# Mutating a minibinder against a cyanobacterial DUF3368 protein

The surface that the binder covered on this DUF3368 domain-containing protein from Cyanophyceae was a patch of helical valines and leucines, bordered by polar and mostly basic side chains.

Target sequence: MTIVSNTSPISNLAKVGQLDLVQQIYRVILIPSAVYEELLDERAGETVITAVQSAVWLEIHSVQNQELVNQLRDRVNVGEAEAIALAVEVKAARLLIDERLGRQAATDLGLRITGVLGILLSR

Starting minibinder, 87 residues: MSPSEIRDRRELAALIVPVFYEEDDLAEIARRYRRIIRRARHRFGSRSSEFARVFDSLEDAADSGGEDQKIALIKIFIMFLELERNQ

Predicted complex (target, then binder):
């Protein structure tokens, strides 16, 4: 079962001290390069950066279908675009994503999505 | 916790979902967030001084901005889940 995540569910859970819950439920999460860069950017804040640096269960994967990424960037930011494209490419069972426009774009492509509140309900 | 308190908690948790995922207007987020906080505080804030302090802290965060408001919504959601589990 392959799970892909965008930036926001990871950063949101880190900010509330619940990031370990993702490992407990899913074990391993794939993130694209743009998402990893966003999570470690100084603008993410030290709480998020520290939590992500400790999260060895995050696997970084490059997106091959850059044409789809470019199409999606008309609607969503680069992290969202790469996360959606990666999820399509690897036939992910779930995409973890919180942003309204990204969630819409993902469901338009037939992806199954789960947000931070859904992860918390799975506890 | 009484059956009516369990129902009120679930209703309040259900109100958080659309505000968190679907609302992008900061003024509307602030309005809905404050309503959720006030209802939760009214119903559950008197159960302990700890809950009262948590709700005061979350209400202060509501005045900080939209991103802080969304984090506060997550924290309230967690608190509702933990109340249910400690039942």
């Amino acid at each position: 079962m392959t799970i892909v995540s965008n930036t926001s569910p990871i950063s949101n859970l880190a900010k509330v001290g619940q990031l370990d819950l993702v490992q407990q439920i899913y074990r391993v999460i794939l993130i694209p390069s743009a998402v990893y860069e966003e999570l470690l950017d100084e603008r993410a804040g030290e709480t998020v950066i520290t939590a992500v640096q400790s999260a060895v269960w995050l696997e970084i994967h490059s997106v091959q279908n850059q044409e789809l990424v470019n199409q999606l960037r008309d609607r969503v930011n680069v992290g969202e675009a790469e996360a959606i494209a990666l999820a399509v490419e690897v036939k992910a069972a779930r995409l973890l994503i919180d942003e309204r426009l990204g969630r819409q774009a993902a469901t338009d492509l037939g992806l199954r999505i789960t947000g931070v509140l859904g992860i918390l309900l799975s506890r | 916790m009484s059956p009516s308190e369990i129902r009120d908690r679930r209703e309040l948790a259900a109100l958080i979902v659309p505000v968190f995922y679907e609302e992008d207007d900061l003024a509307e987020i602030a309005r809905r967030y404050r309503r959720i906080i006030r209802r939760a505080r009214h119903r559950f804030g008197s159960r302990s001084s700890e809950f009262a302090r948590v709700f005061d802290s979350l209400e202060d965060a509501a005045d900080s901005g939209g991103e802080d408001q969304k984090i506060a919504l997550i924290k309230i959601f967690i608190m509702f889940l933990e109340l249910e589990r400690n039942q």

All structures and binding outcomes described here were computed, not measured.

From binder helix 4, I74, K75, F77, I78 and L81 covered the target's nonpolar V16, V116, L117, L120 and L121. From helix 1, V17, F20 and Y21 gathered around target L117. Binder D24 and E67 formed salt bridges with target R100 and K15, respectively. Each variant was made from, and compared with, the best design so far, called the template.

## I74A, I78V and R85Q

The I74A/I78V/R85Q variant was predicted to bind far worse. In helix 4, I74 had contacted target N12, V16 and V116, I78 had met target V16 and L120, and R85 had lain near the similarly charged target R123. The variant could not be placed reliably. Trimming both isoleucines plausibly cost more than any relief of repulsion returned.

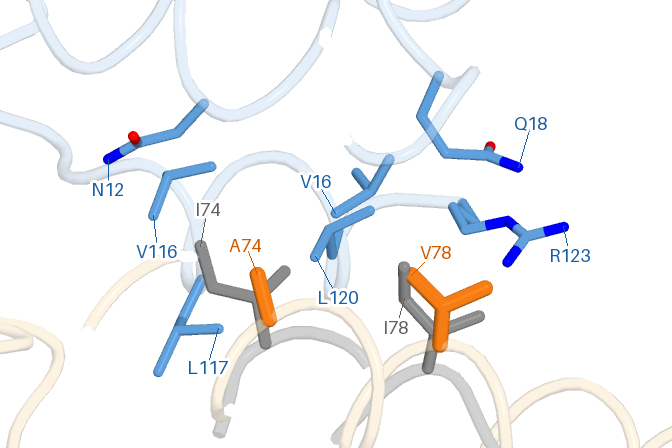
I78V and I74A with target V16, V116 and L120 (old side chains gray, new ones orange, target residues blue). Throughout, dashed lines are the polar contacts of just the one model drawn; some don't hold up in repeat predictions, and the text doesn't count them.

## V54S and F55L

V54S and F55L rendered the modelled binder stickier, and the variant became the template. Neither helix 3 position held a target contact before or after. Elsewhere, binder V17 and D24 lost packing against target L117 and R100, and binder E67 lost its salt bridge, so the contacts left the gain unexplained.

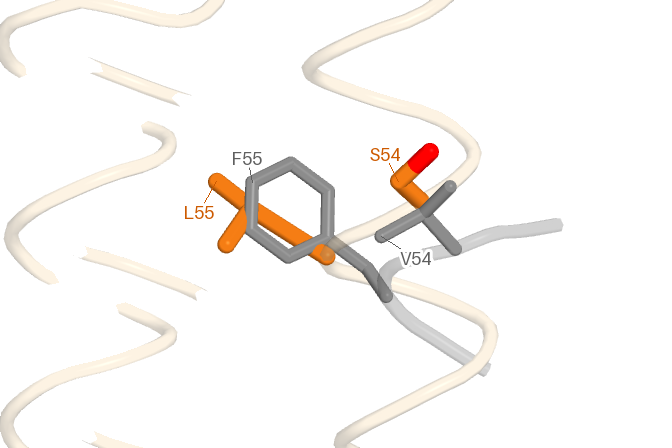
V54S and F55L, with no target residue near enough to draw.

## I6R and A62V

With I6R and A62V, predicted binding went down. Both positions, in helices 1 and 3, remained outside the interface, but binder R9 lost a contact it had made with target L121 in the template, suggesting an indirect effect.

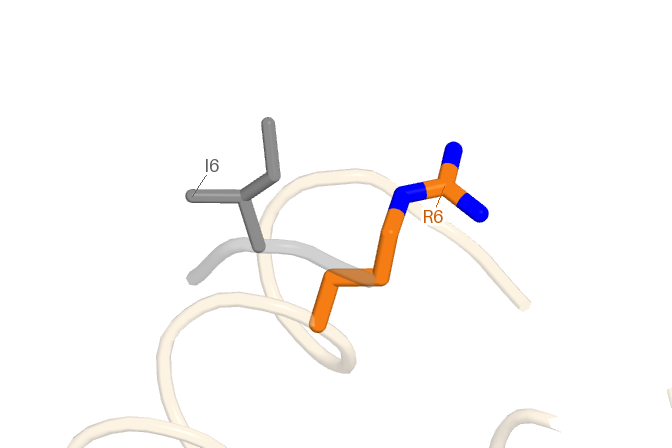
I6R, with the old binder overlaid on the new pose and no target residue nearby.

## D24Q, I71Y and I78V

For D24Q, I71Y and I78V, the prediction was weakened binding. In a binder loop, Q24 replaced the salt bridge to target R100 with a hydrogen bond and packing. In helix 4, Y71 left target N12 for V16 and hydrogen-bonded to the target's K15 backbone, V78 added target Q18, and K75 lost target V16. Losing the charge pair may have mattered, but no mutation was tested alone.

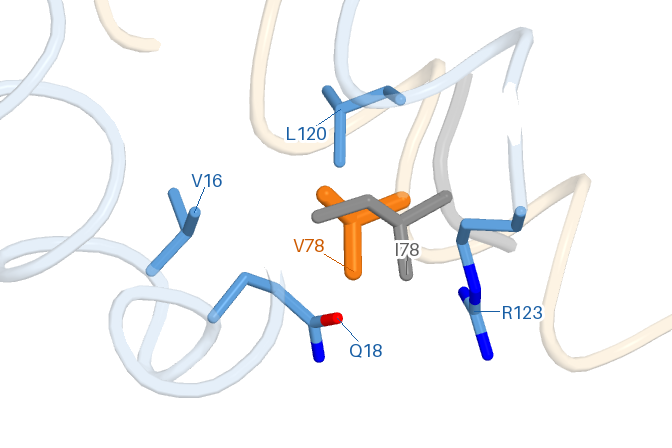
I78V with target V16, Q18, L120 and R123.

## L58I and I71L

L58I and I71L made the binder superior in predicted binding, and both were carried forward. Position 58, in helix 3, stayed off the target. Binder I71 had touched target N12 and K15, whereas L71 kept only K15, and binder V17 regained target L117. The altered side-chain branching may have let the helices settle more favorably.

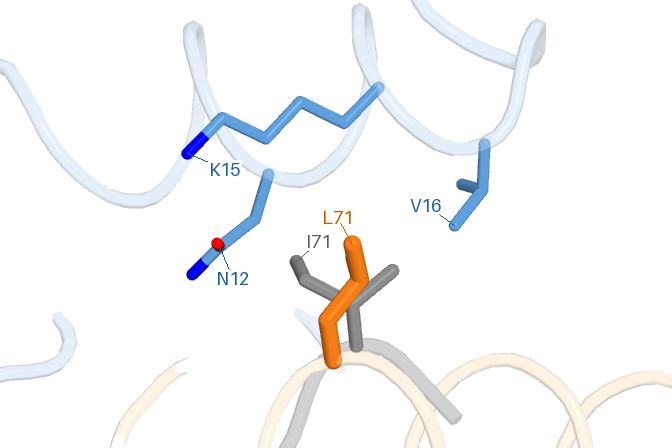
I71L with target N12, K15 and V16.

## Y21P and K75G

The Y21P/K75G variant was predicted to bind far worse. Binder Y21 had rested against target D98, R103, G115 and L117 while hydrogen-bonding to the backbone of V116 and L117. Binder K75 had leaned on target V16. No dependable bound arrangement emerged. Proline cannot reproduce tyrosine's interactions, and both proline and glycine tend to destabilize helices, so the fold may also have suffered.

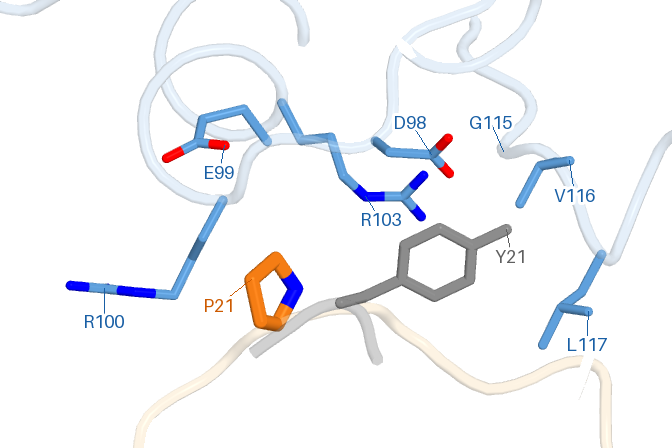
Y21P with target D98, R103, G115, V116 and L117.

## I29A and R47L

I29A and R47L left the modelled binder less sticky. Neither helix 2 position engaged the target in either form, and binder D24 actually gained packing on target R100. The interface offered no explanation for the loss.

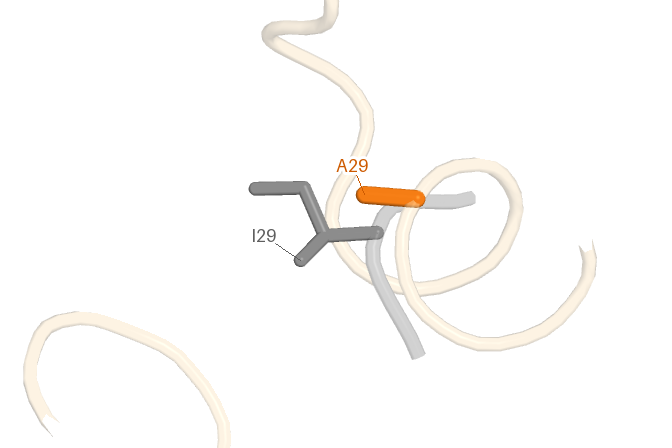
I29A, with no target residue within drawing range.

## S49P, F80L and E82D

With S49P, F80L and E82D, predicted binding went up, giving a new template. In helix 4, E82 had only grazed target R123, whereas the shorter D82 formed a salt bridge with it, and neighboring L81 gained target L121. Aspartate perhaps positioned the same charge better. P49 in helix 3 and L80 in helix 4 stayed off the target but could have contributed indirectly.

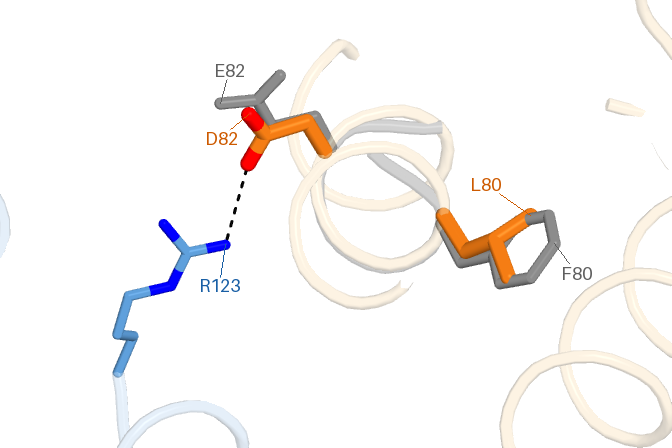
E82D and F80L with target R123.

## Y21G, D82Y and R85I

For Y21G, D82Y and R85I, the prediction was greatly weakened binding. G21 lost tyrosine's hydrogen bonds and merely brushed target D98, R100 and R103, while binder F20 lost target D98. Y82 gave up the salt bridge, and I85 scarcely reached target V16. Both binding helices apparently lost support at once.

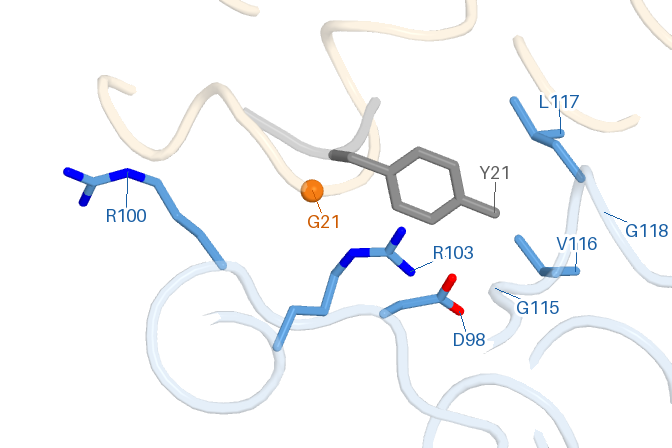
Y21G with target D98, R100, R103, V116 and L117.

## H42A and D63G

H42A and D63G left predicted binding on par with the template, which was retained. These positions in helices 2 and 3 had no lasting target contact before or after, consistent with a neutral result.

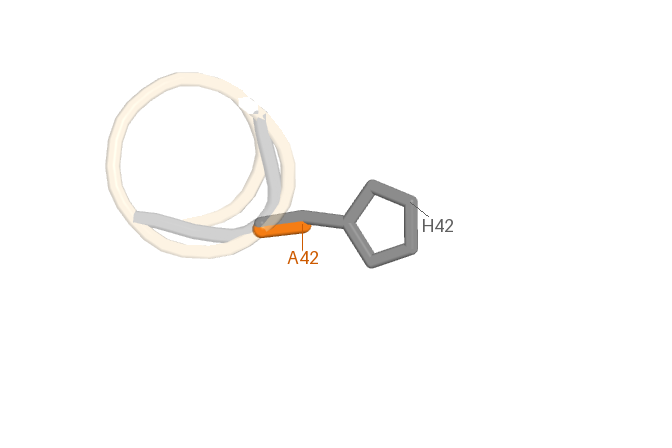
H42A, with no target residue close enough to show.

## V17S and H42A

The V17S/H42A variant was predicted to bind worse. Binder V17 had nestled against target L117, which S17 hardly reached, while position 42 again stayed clear. Because H42A had been tolerated alongside D63G, V17S was the likelier cause: a small, polar serine is a poor partner for leucine.

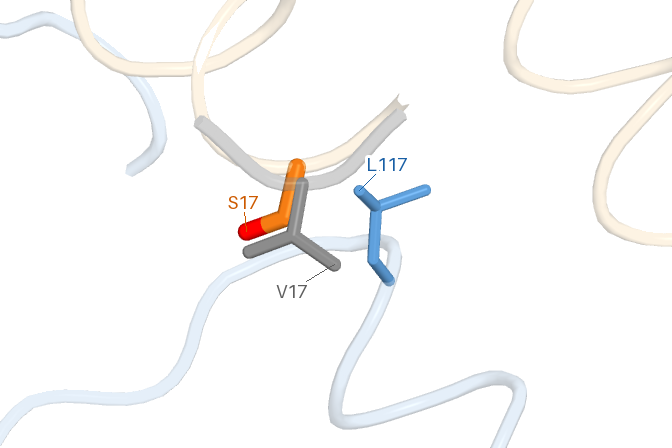
V17S with target L117.

## S2T and G66L

S2T and G66L rendered the modelled binder less sticky. Neither loop position contacted the target steadily in either form. Glycine permits backbone angles that leucine disfavors, so the turn before helix 4 may have been strained.

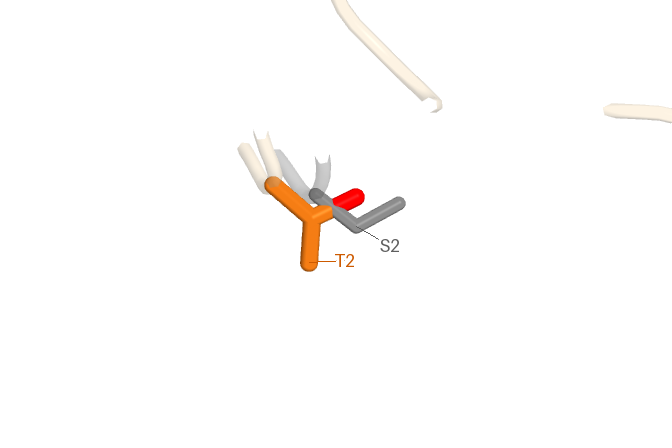
S2T, with no target residue nearby.

## S2T, Q69V and N86A

With S2T, Q69V and N86A, predicted binding stayed about level, and the template was unchanged. The loop position and both helix 4 positions remained outside the interface. Tolerance of S2T here pointed toward G66L as the preceding variant's liability.

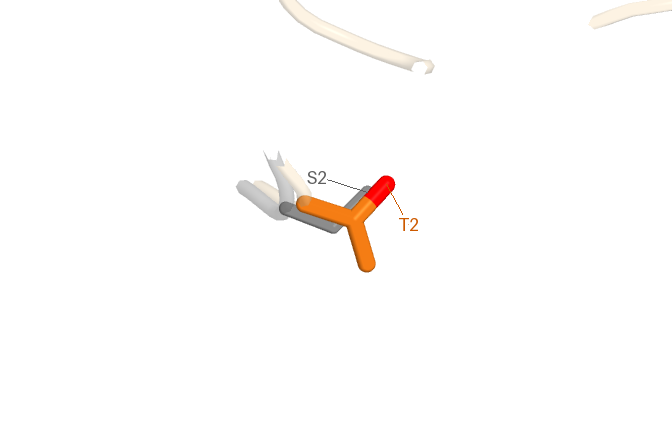
S2T, with the target too distant to draw.

## E22R and D82W

For E22R and D82W, the prediction was sharply weakened binding. Position 22, in helix 1, only skimmed target R100 in both forms, but now brought a like charge toward it. W82 lost the salt bridge to target R123. Either change could have hurt, and a restored bridge between binder E67 and target K15 did not compensate.

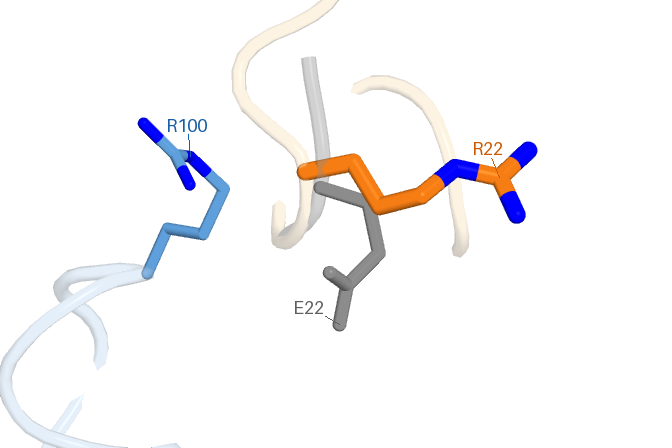
E22R with target R100.

## L81F and D82I

L81F and D82I made the binder inferior to the template in predicted binding. F81 kept target L121 but lost L120. I82 lay against target L120 and R123 without a charge to pair with the arginine, and binder L71 gained target V16. The new nonpolar contacts apparently could not replace what leucine and aspartate had supplied.

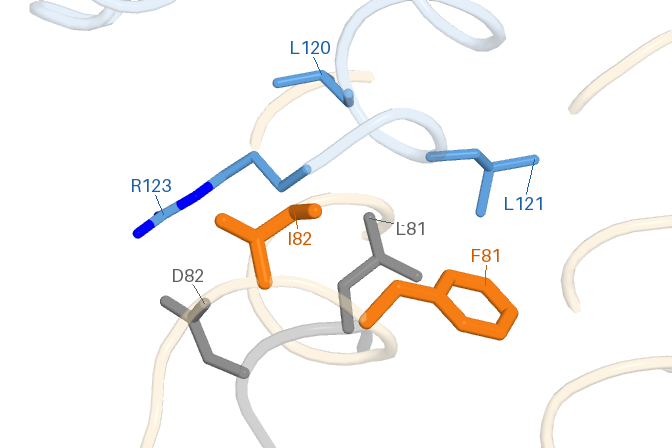
L81F and D82I with target L120, L121 and R123.

## E22K, I74F and L81T

The E22K/I74F/L81T variant was predicted to bind far worse. F74 kept isoleucine's partners and added target L13, L117 and L120. T81 lost target L120 and hydrogen-bonded to target R123, whose salt bridge with binder D82 disappeared. K22 placed a positive charge near target R100. Crowding by the ring or poorer charge pairing may have outweighed the added contacts.

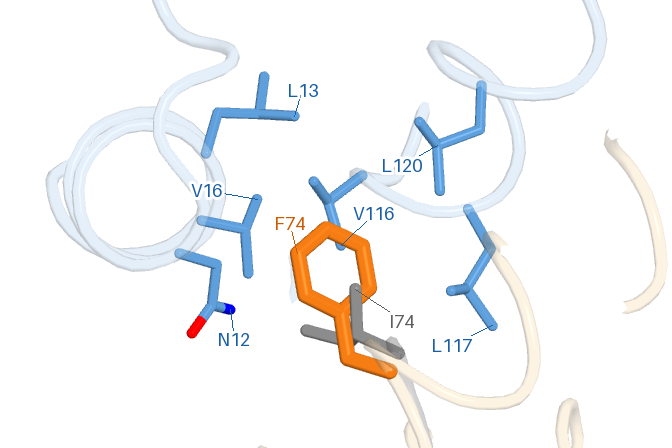
I74F with target N12, L13, V16, V116, L117 and L120.

## The resulting design

The best design carried S49P, V54S, F55L, L58I, I71L, F80L and E82D. It was predicted to bind far better than the starting binder, with a confidently modelled interface.

Final sequence: MSPSEIRDRRELAALIVPVFYEEDDLAEIARRYRRIIRRARHRFGSRSPEFARSLDSIEDAADSGGEDQKLALIKIFIMLLDLERNQ

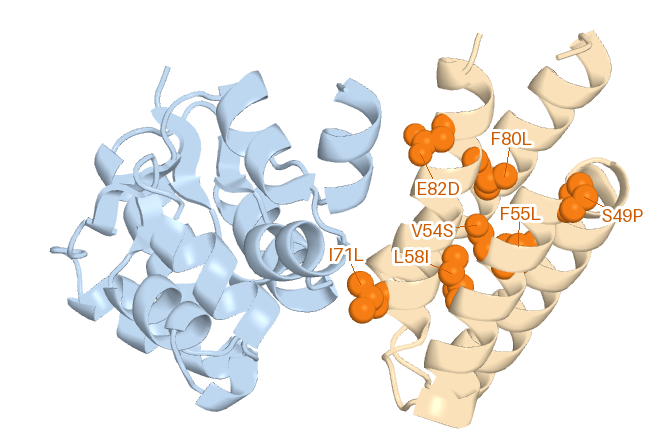
The final complex, with the target pale blue, the binder pale orange and side chains differing from the start as orange spheres.

## What the predictions favored

The predictions favored a nonpolar center with acidic partners for the target's flanking arginines. On binder helix 1, this meant V17 and F20 against target L117, with Y21 supplying both a ring and hydrogen bonds to the target backbone. On helix 4, it meant aliphatic I74, I78 and L81 with aromatic F77 over the valine and leucine patch, and L71 beside target K15. At the edges, binder D24 paired with target R100, and binder D82 with target R123.

Changes to avoid, all judged from combined mutations, included shrinking or enlarging the central side chains, replacing Y21 with glycine or proline, removing either aspartate's charge, and making binder position 22 basic. Mutations away from the interface moved predicted binding in both directions, and extra contacts alone did not signal a better design.